User: How does a small helical binder grip a surface where bulky aromatic rings lie among charged side chains and exposed backbone? It has to cover the rings without stranding the polar groups. My target is a DUF6194 domain-containing protein from Haloferacales.

Target sequence: MNADRLLTTTLDKYDNVVMTSAWGEQGLFYNPDNKLARGTYFLTVKDYDSGTDSASELDRDGIYRVNFEIRPETYRSLFGEQPPRPAAGELCETGHDYDLLDSLLPHPTYAWASWVCVLRPSEATVDSLSALVDEAYELAQERFEGQFVV

Starting 72-residue minibinder: MDKKEIIKEIKKLFEEEGEEEAIKKLEELVEKHIKDEEFKKDIKEFLELFKNNGFSPPVEYAFEDIMKKYKV

Computed backbone of the complex, before any changes:
Amino acid sequence: MNADRLLTTTLDKYDNVVMTSAWGEQGLFYNPDNKLARGTYFLTVKDYDSGTDSASELDRDGIYRVNFEIRPETYRSLFGEQPPRPAAGELCETGHDYDLLDSLLPHPTYAWASWVCVLRPSEATVDSLSALVDEAYELAQERFEGQFVV
Amino acid sequence: MDKKEIIKEIKKLFEEEGEEEAIKKLEELVEKHIKDEEFKKDIKEFLELFKNNGFSPPVEYAFEDIMKKYKV
């Protein structure tokens, strides 16, 4: 699937989401009424290798990675226990091949925080992930609303 | 502390501290040690992003852009 189509389809599916290109990624933020400067991210797209984030080999022509946060219990059901937080400049130790296309993977550097990813997903893979992306949106809503609770 | 030293201190906080402690120390740095208005604005924007999003790829990349801007 084309990255721009994925982003615009996802943007149209959910309420109170704004799209921005910043900090080397395109991102979807939950931000009702623009109450926060940025809101809370729930899905991002990256299409280039940088610094410590090069294990996905995104510099390959036409390759991009979709990234989003899921609940720890959902991560556990998919992949087992989350890896420990890596030392600065290192990857999460998950045993997965981070350059594999069209497959749900732990995020190379943020799996410890329950981030997952997929490289250049097919339309069928995007459809199969709809429940996880719904969960990412729900988490972003919860995080946003938590800004206003003690 | 000059801007580069402050940015390196922030990098250590982001790498070594839990989220709540990093936020607390960042707020102190902004209030007590940053005088330059442009730099203060940049760090305040980063702090708000970090408070809203926690440890996450977007927050990390926003900090990388600050490092690039100030040649750290």
């Amino acid at each position: 699937m084309n990255a721009d189509r994925l982003l615009t389809t996802t943007l149209d599916k959910y309420d109170n989401v704004v799209m921005t290109s910043a900090w080397g990624e395109q991102g979807l933020f939950y931000n009702p009424d623009n109450k926060l400067a940025r809101g809370t991210y729930f899905l991002t797209v990256k299409d280039y290798d940088s610094g410590t984030d090069s294990a996905s080999e995104l510099d390959r022509d036409g390759i991009y990675r979709v990234n989003f946060e899921i609940r720890p219990e959902t991560y556990r059901s998919l992949f087992g226990e989350q890896p420990p937080r890596p030392a600065a400049g290192e990857l999460c130790e998950t045993g997965h091949d981070y350059d594999l296309l069209d497959s749900l993977l732990p995020h190379p550097t943020y799996a410890w925080a329950s981030w997952v990813c997929v490289l250049r997903p097919s339309e069928a893979t995007v459809d199969s992930l709809s429940a996880l992306v719904d969960e990412a949106y729900e988490l972003a809503q919860e995080r946003f609303e938590g800004q206003f609770v003690v | 502390m000059d801007k580069k030293e402050i940015i390196k201190e922030i990098k250590k906080l982001f790498e070594e501290e839990g989220e709540e402690e990093a936020i607390k120390k960042l707020e102190e740095l902004v209030e007590k040690h940053i005088k330059d208005e442009e730099f203060k604005k940049d760090i305040k924007e980063f702090l708000e992003l970090f408070k809203n999003n926690g440890f996450s790829p977007p927050v990390e990349y926003a900090f990388e852009d600050i490092m690039k801007k100030y040649k750290v």

Expert: Every structure and binding outcome here is computed, and none is measured. The binder's third and fourth helices and their connecting loop meet the target's aromatic residues, while the end of its first helix reaches target Arg85. Mutations are always in the binder, and the starting design is the current lead.

User: Lys51 grazes target Gln147, and Ser56 rests on target Trp115. Is K51Q+S56N an improvement?

Expert: No, it's a predicted step backward. Both replacements keep those contacts, so the cause is unclear.

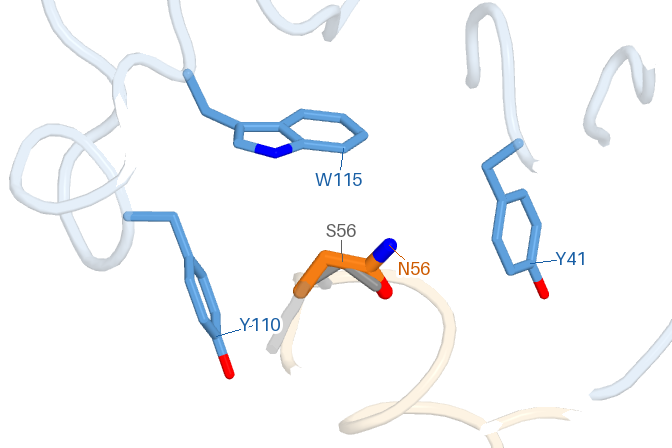
S56N beside target Tyr41, Tyr110 and Trp115, with the old side chain gray, the new one orange and the target blue. Dashes in these pictures mark polar contacts in a single prediction; a bond that most other predictions lack is treated as absent in the text.

User: The backbones of Phe14 and Glu17 hydrogen-bond to target Arg85. With F14H+E17K+S56L, which also replaces that serine, is binding tightened or loosened?

Expert: Greatly loosened, by the look of the prediction, and no reliable bound structure emerges. Lysine may repel the arginine, or leucine may crowd the loop.

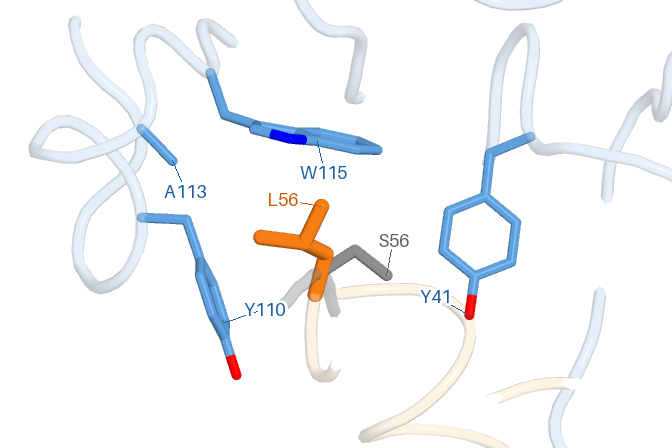
S56L near target Tyr41, Tyr110 and Trp115.

User: Phe55 lies against target Arg85 and Trp112. Does F55L lose or gain affinity?

Expert: It gains a great deal of predicted affinity and becomes the current lead. Leu55 keeps only Trp112, while the Asn52 backbone now bonds to target Gln147 and Pro58 reaches target Thr44. Despite some losses elsewhere, the smaller hydrophobic side chain may let the loop seat better.

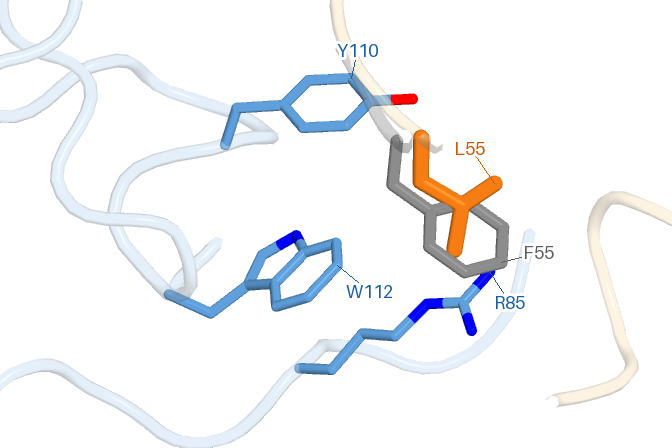
F55L with target Arg85, Tyr110 and Trp112.

User: Glu60 hydrogen-bonds to target Tyr110. Does E60L improve on the current lead?

Expert: No, it's a large step backward in the prediction, with no dependable pose. Leucine cannot hydrogen-bond to the tyrosine hydroxyl, which probably matters.

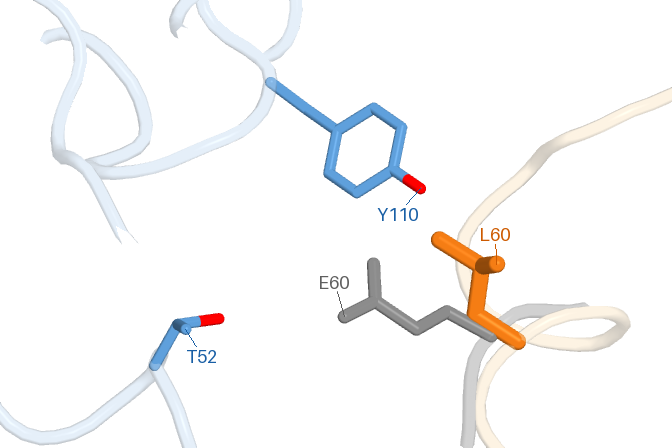
E60L laid onto the earlier pose, near target Thr52 and Tyr110.

User: Asn53 touches target Thr40 and Tyr41 and bonds to the backbone of Gly39 and Tyr41. Does N53D tighten or loosen binding?

Expert: It loosens modelled binding sharply, leaving the placement uncertain. An amide both donates and accepts hydrogen bonds, whereas aspartate only accepts and would probably bury a charge here.

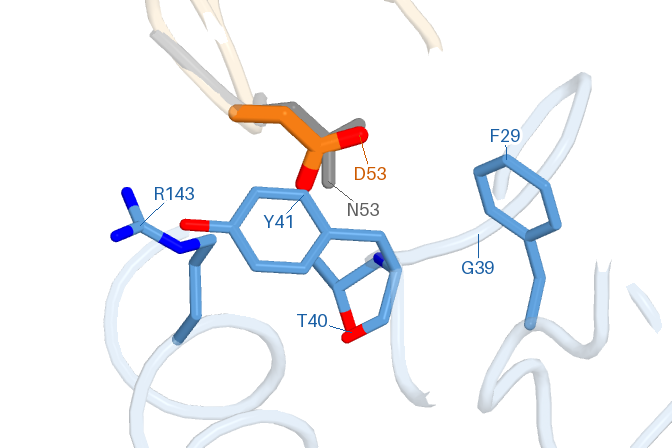
N53D laid onto the earlier pose, by target Gly39, Thr40 and Tyr41.

User: Glu64 only brushes target Tyr48 and Ser50. Is affinity lost or gained with E64K?

Expert: Much predicted affinity is lost, and the binder finds no convincing position. Such faint contacts don't explain that, though a positive charge near target Lys46 could.

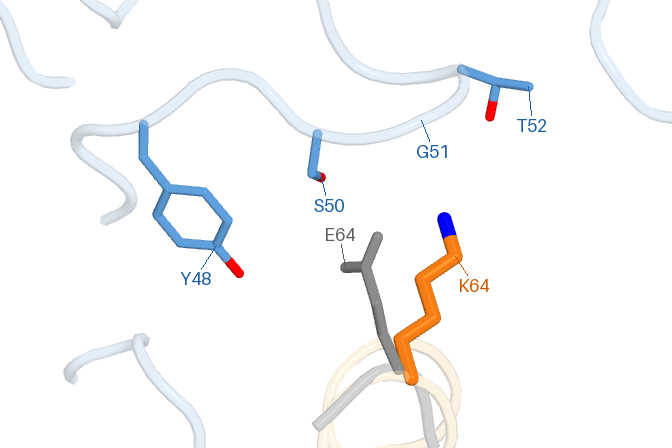
E64K laid onto the earlier pose, near target Tyr48 and Ser50.

User: Tyr61 presses on target Glu25 and Lys46 and bonds to target Asp53. Ala62 has no steady partner, and Lys68 skims target Tyr48. Is Y61F+A62G+K68R an improvement?

Expert: No, it's predicted to be worse. Arg68 reaches target Trp23, but Phe61 keeps a ring among charged groups without the hydroxyl that bonded to them. Glycine may also weaken the helix.

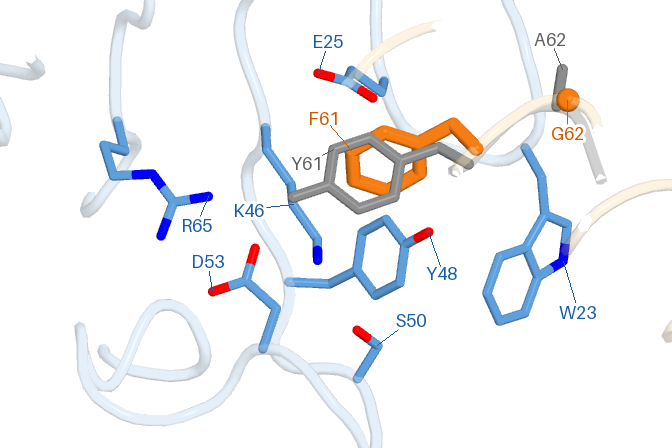
Y61F+A62G with target Trp23, Glu25, Lys46 and Asp53.

User: Asn53 holds the target backbone, Leu55 meets target Trp112, and Ser56 touches target Tyr41 and Trp115. Is binding tighter or looser with N53S+L55F+S56P?

Expert: Far looser in the model, with no trustworthy pose. Serine may be too short to bridge the backbone groups, proline could distort the loop, and Phe55 reverses an earlier gain. Their shares can't be separated.

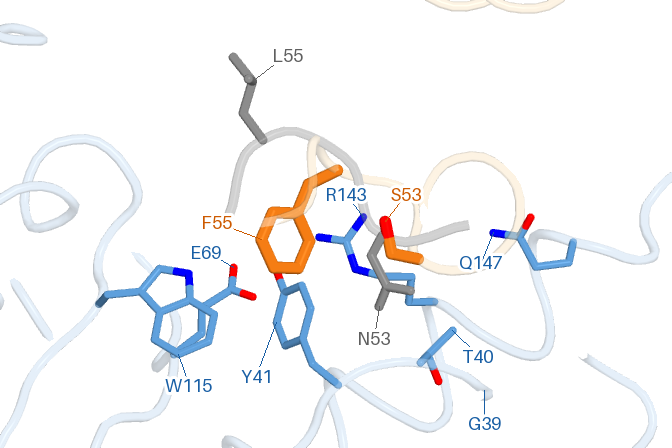
N53S+L55F laid onto the earlier pose, with target Gly39, Tyr41 and Trp115.

User: L55Q+Y61L replaces the leucine on target Trp112 and the tyrosine bonded to target Asp53. Does it lose or gain affinity?

Expert: It loses heavily in predicted affinity. Gln55 leaves Trp112 and bonds to target Arg85, which loses its link to the Phe14 backbone. Leu61 still touches target Glu25 and Lys46 but cannot hydrogen-bond. Each position plausibly gets the wrong polarity.

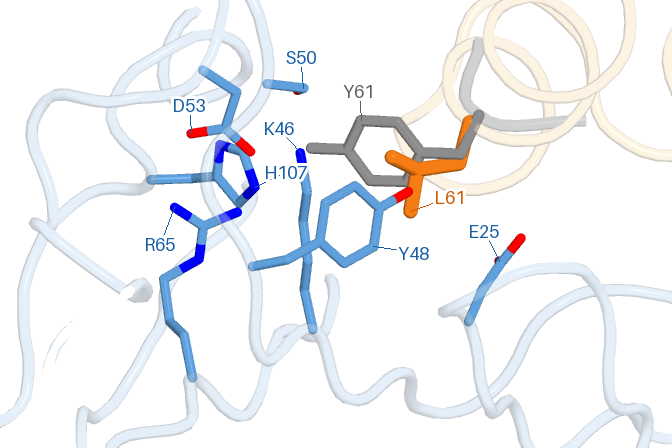
Y61L among target Glu25, Lys46 and Asp53.

User: Glu48 bonds to the backbone of target Ala37, Glu60 bonds to target Tyr110, and Glu64 skims target Tyr48 and Ser50. Does this candidate, E48D+E60Q+E64D, beat the current lead?

Expert: No, it's a computed step backward. Gln60 keeps its bond, but Asp48 and Asp64 only graze the target. Shorter reach may be the cost.

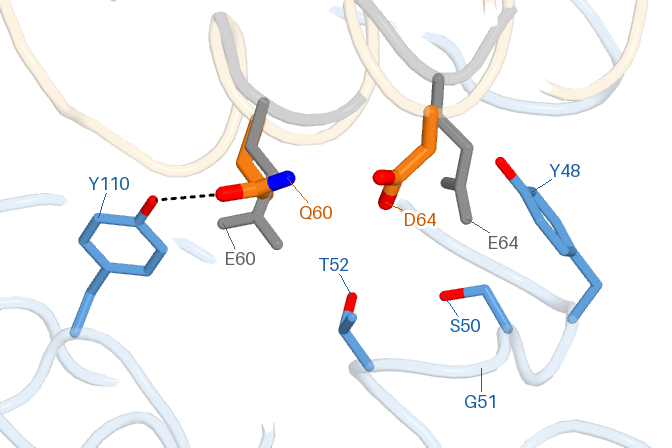
E60Q+E64D near target Tyr48, Ser50 and Tyr110.

User: Leu49 leans on target Arg38, Asn52 on target Leu36 and Gln147, and Pro58 on target Tyr41, Thr44 and Trp115. Does L49Y+N52K+P58E tighten or loosen binding?

Expert: It is expected to loosen it greatly, and no clear complex forms. A charge replacing proline among aromatic rings is a likely culprit, though it isn't tested alone.

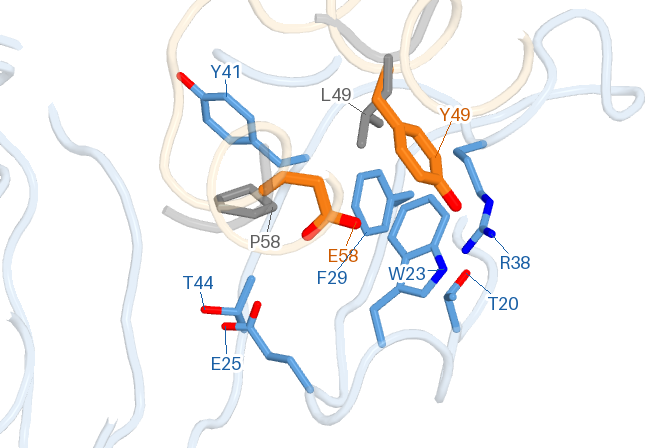
L49Y+P58E laid onto the earlier pose, with target Trp23, Arg38, Tyr41 and Thr44.

User: Leu49 touches only target Arg38, and Tyr61 sits among target Glu25, Lys46 and Asp53. Does L49F+Y61S lose or gain affinity?

Expert: It gains predicted affinity and becomes the current lead. Phe49 spans target Trp23, Phe29 and Arg38, and binder Glu45 and Phe46 also reach Trp23. Ser61 hydrogen-bonds to Glu25. A ring seems to suit the aromatic patch and a hydroxyl the charged one, but neither earns the credit alone.

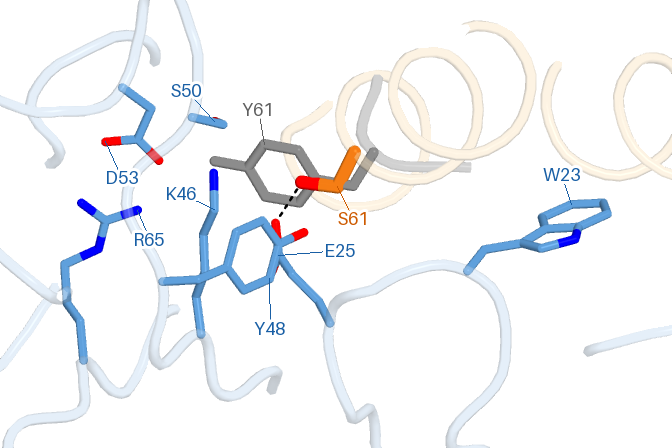
Y61S with target Glu25, Lys46 and Asp53.

User: The Phe14 backbone bonds to target Arg85, Gly18 has no steady contact, and Asp65 touches target Trp23 and bonds to the target's Gly24 backbone. Is F14L+G18P+D65H an improvement?

Expert: Yes, a predicted improvement, and the new current lead. The backbones of Leu14, Glu15 and Glu17 all bond to Arg85, although Glu17 gives up a salt bridge to it. Pro18 grazes that arginine and may stiffen the turn. His65 stays on Trp23, while Glu45 and Phe46 leave it. Which mutation helps most is unresolved.

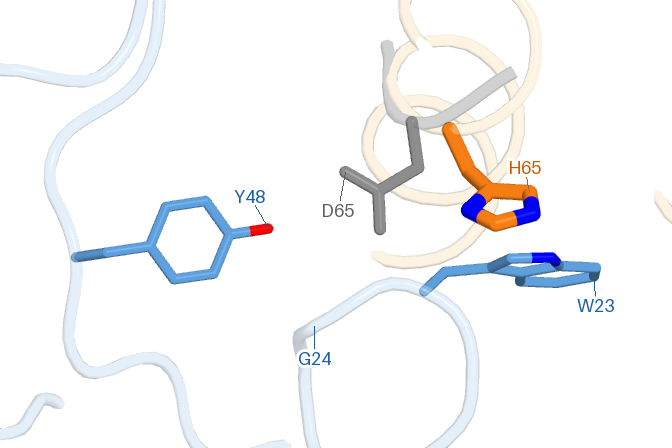
D65H beside target Trp23 and Gly24.

User: Glu60 bonds to target Tyr110 near the like charge of target Asp53, and Ala62 now touches target Trp23. With E60D+A62I, is binding tightened or loosened?

Expert: Much loosened, going by the model. Both keep their Tyr110 and Trp23 contacts, but Glu15 and Glu17 let go of target Arg85. A shorter acid or a bulkier residue at 62 may shift the whole binder.

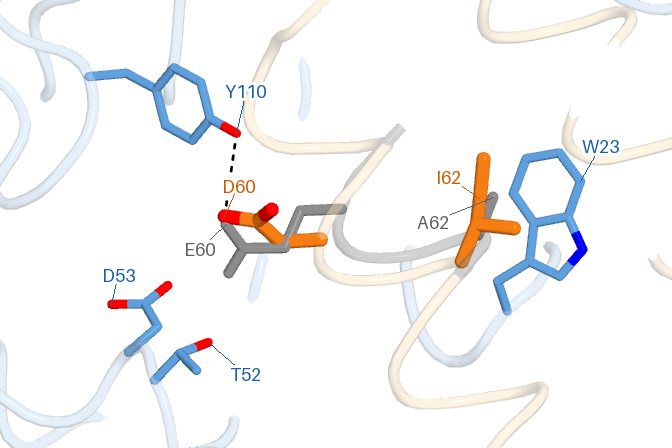
E60D+A62I with target Trp23, Asp53 and Tyr110.

User: Leu14 and Glu17 hold target Arg85 through their backbones, and Glu16 brushes it. Does L14H+E16D+E17D lose or gain affinity?

Expert: It loses predicted affinity. His14 keeps its bond, but Asp17 only grazes the arginine and Asp16 loses touch. The turn may change shape, and new polar contacts elsewhere apparently don't compensate.

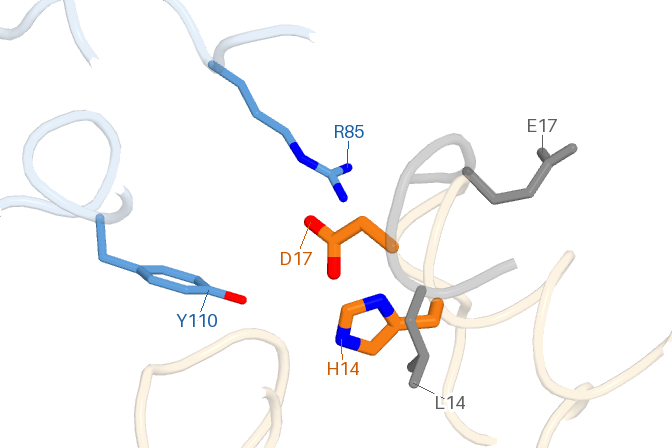
L14H+E17D near target Arg85 and Tyr110.

User: Glu64 now hydrogen-bonds to target Ser50. Is E64L an improvement?

Expert: No, it's predicted to be on par, so Glu64 stays. Leucine just skims target Tyr48 and Ser50. The bond seems dispensable, which suggests that lysine's earlier trouble was its positive charge.

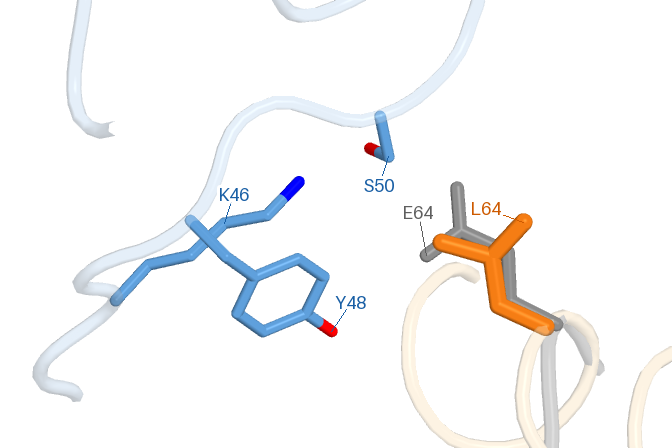
E64L near target Lys46, Tyr48 and Ser50.

User: Asn53 still bridges the backbone of target Gly39 and Tyr41. Does N53Q tighten or loosen binding?

Expert: It loosens computed binding severely. Gln53 keeps the Tyr41 bond but loses Gly39, and Phe49 slips off target Phe29 and Arg38. One extra methylene probably pushes the helix out of place.

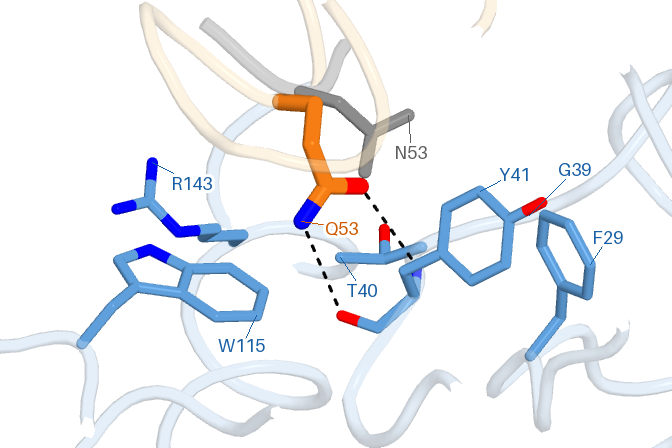
N53Q with target Phe29, Gly39, Thr40 and Tyr41.

User: Which design is best overall, and what does this target want?

Expert: The best carries F14L+G18P+L49F+F55L+Y61S+D65H. It is predicted to bind far better than the start, with a confidently modelled interface.

Final sequence: MDKKEIIKEIKKLLEEEPEEEAIKKLEELVEKHIKDEEFKKDIKEFLEFFKNNGLSPPVESAFEHIMKKYKV

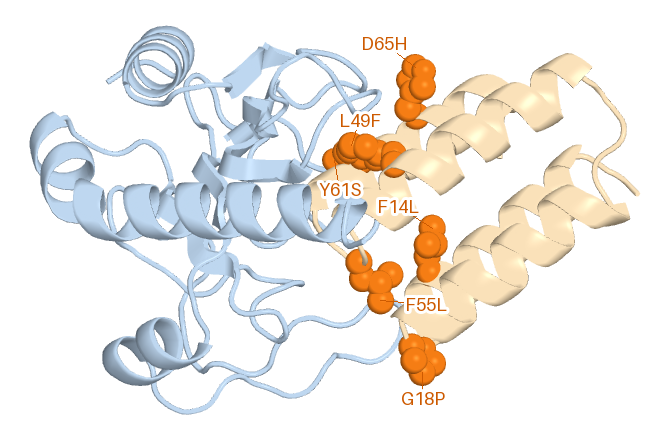
The whole final complex, with the target pale blue, the binder pale orange and the changed side chains as orange spheres.

The predictions favor asparagine at binder position 53 to pair with the target backbone, leucine at 55 against target Trp112, and glutamate at 60 to bond with target Tyr110. Ser56, Pro57 and Pro58 cover target Trp115 and its neighbors in the best design.

With less certainty, because the mutations come in groups, they favor phenylalanine at 49 on the aromatic patch, serine at 61 facing target Glu25, alanine at 62 and histidine at 65 on target Trp23, and a turn at 14 to 18 that offers its backbone to target Arg85.

They argue against changing length or charge at 53, returning phenylalanine to 55, and placing leucine at 60 or lysine at 64. More tentatively, avoid a charge at 58 or a purely hydrophobic side chain at 61.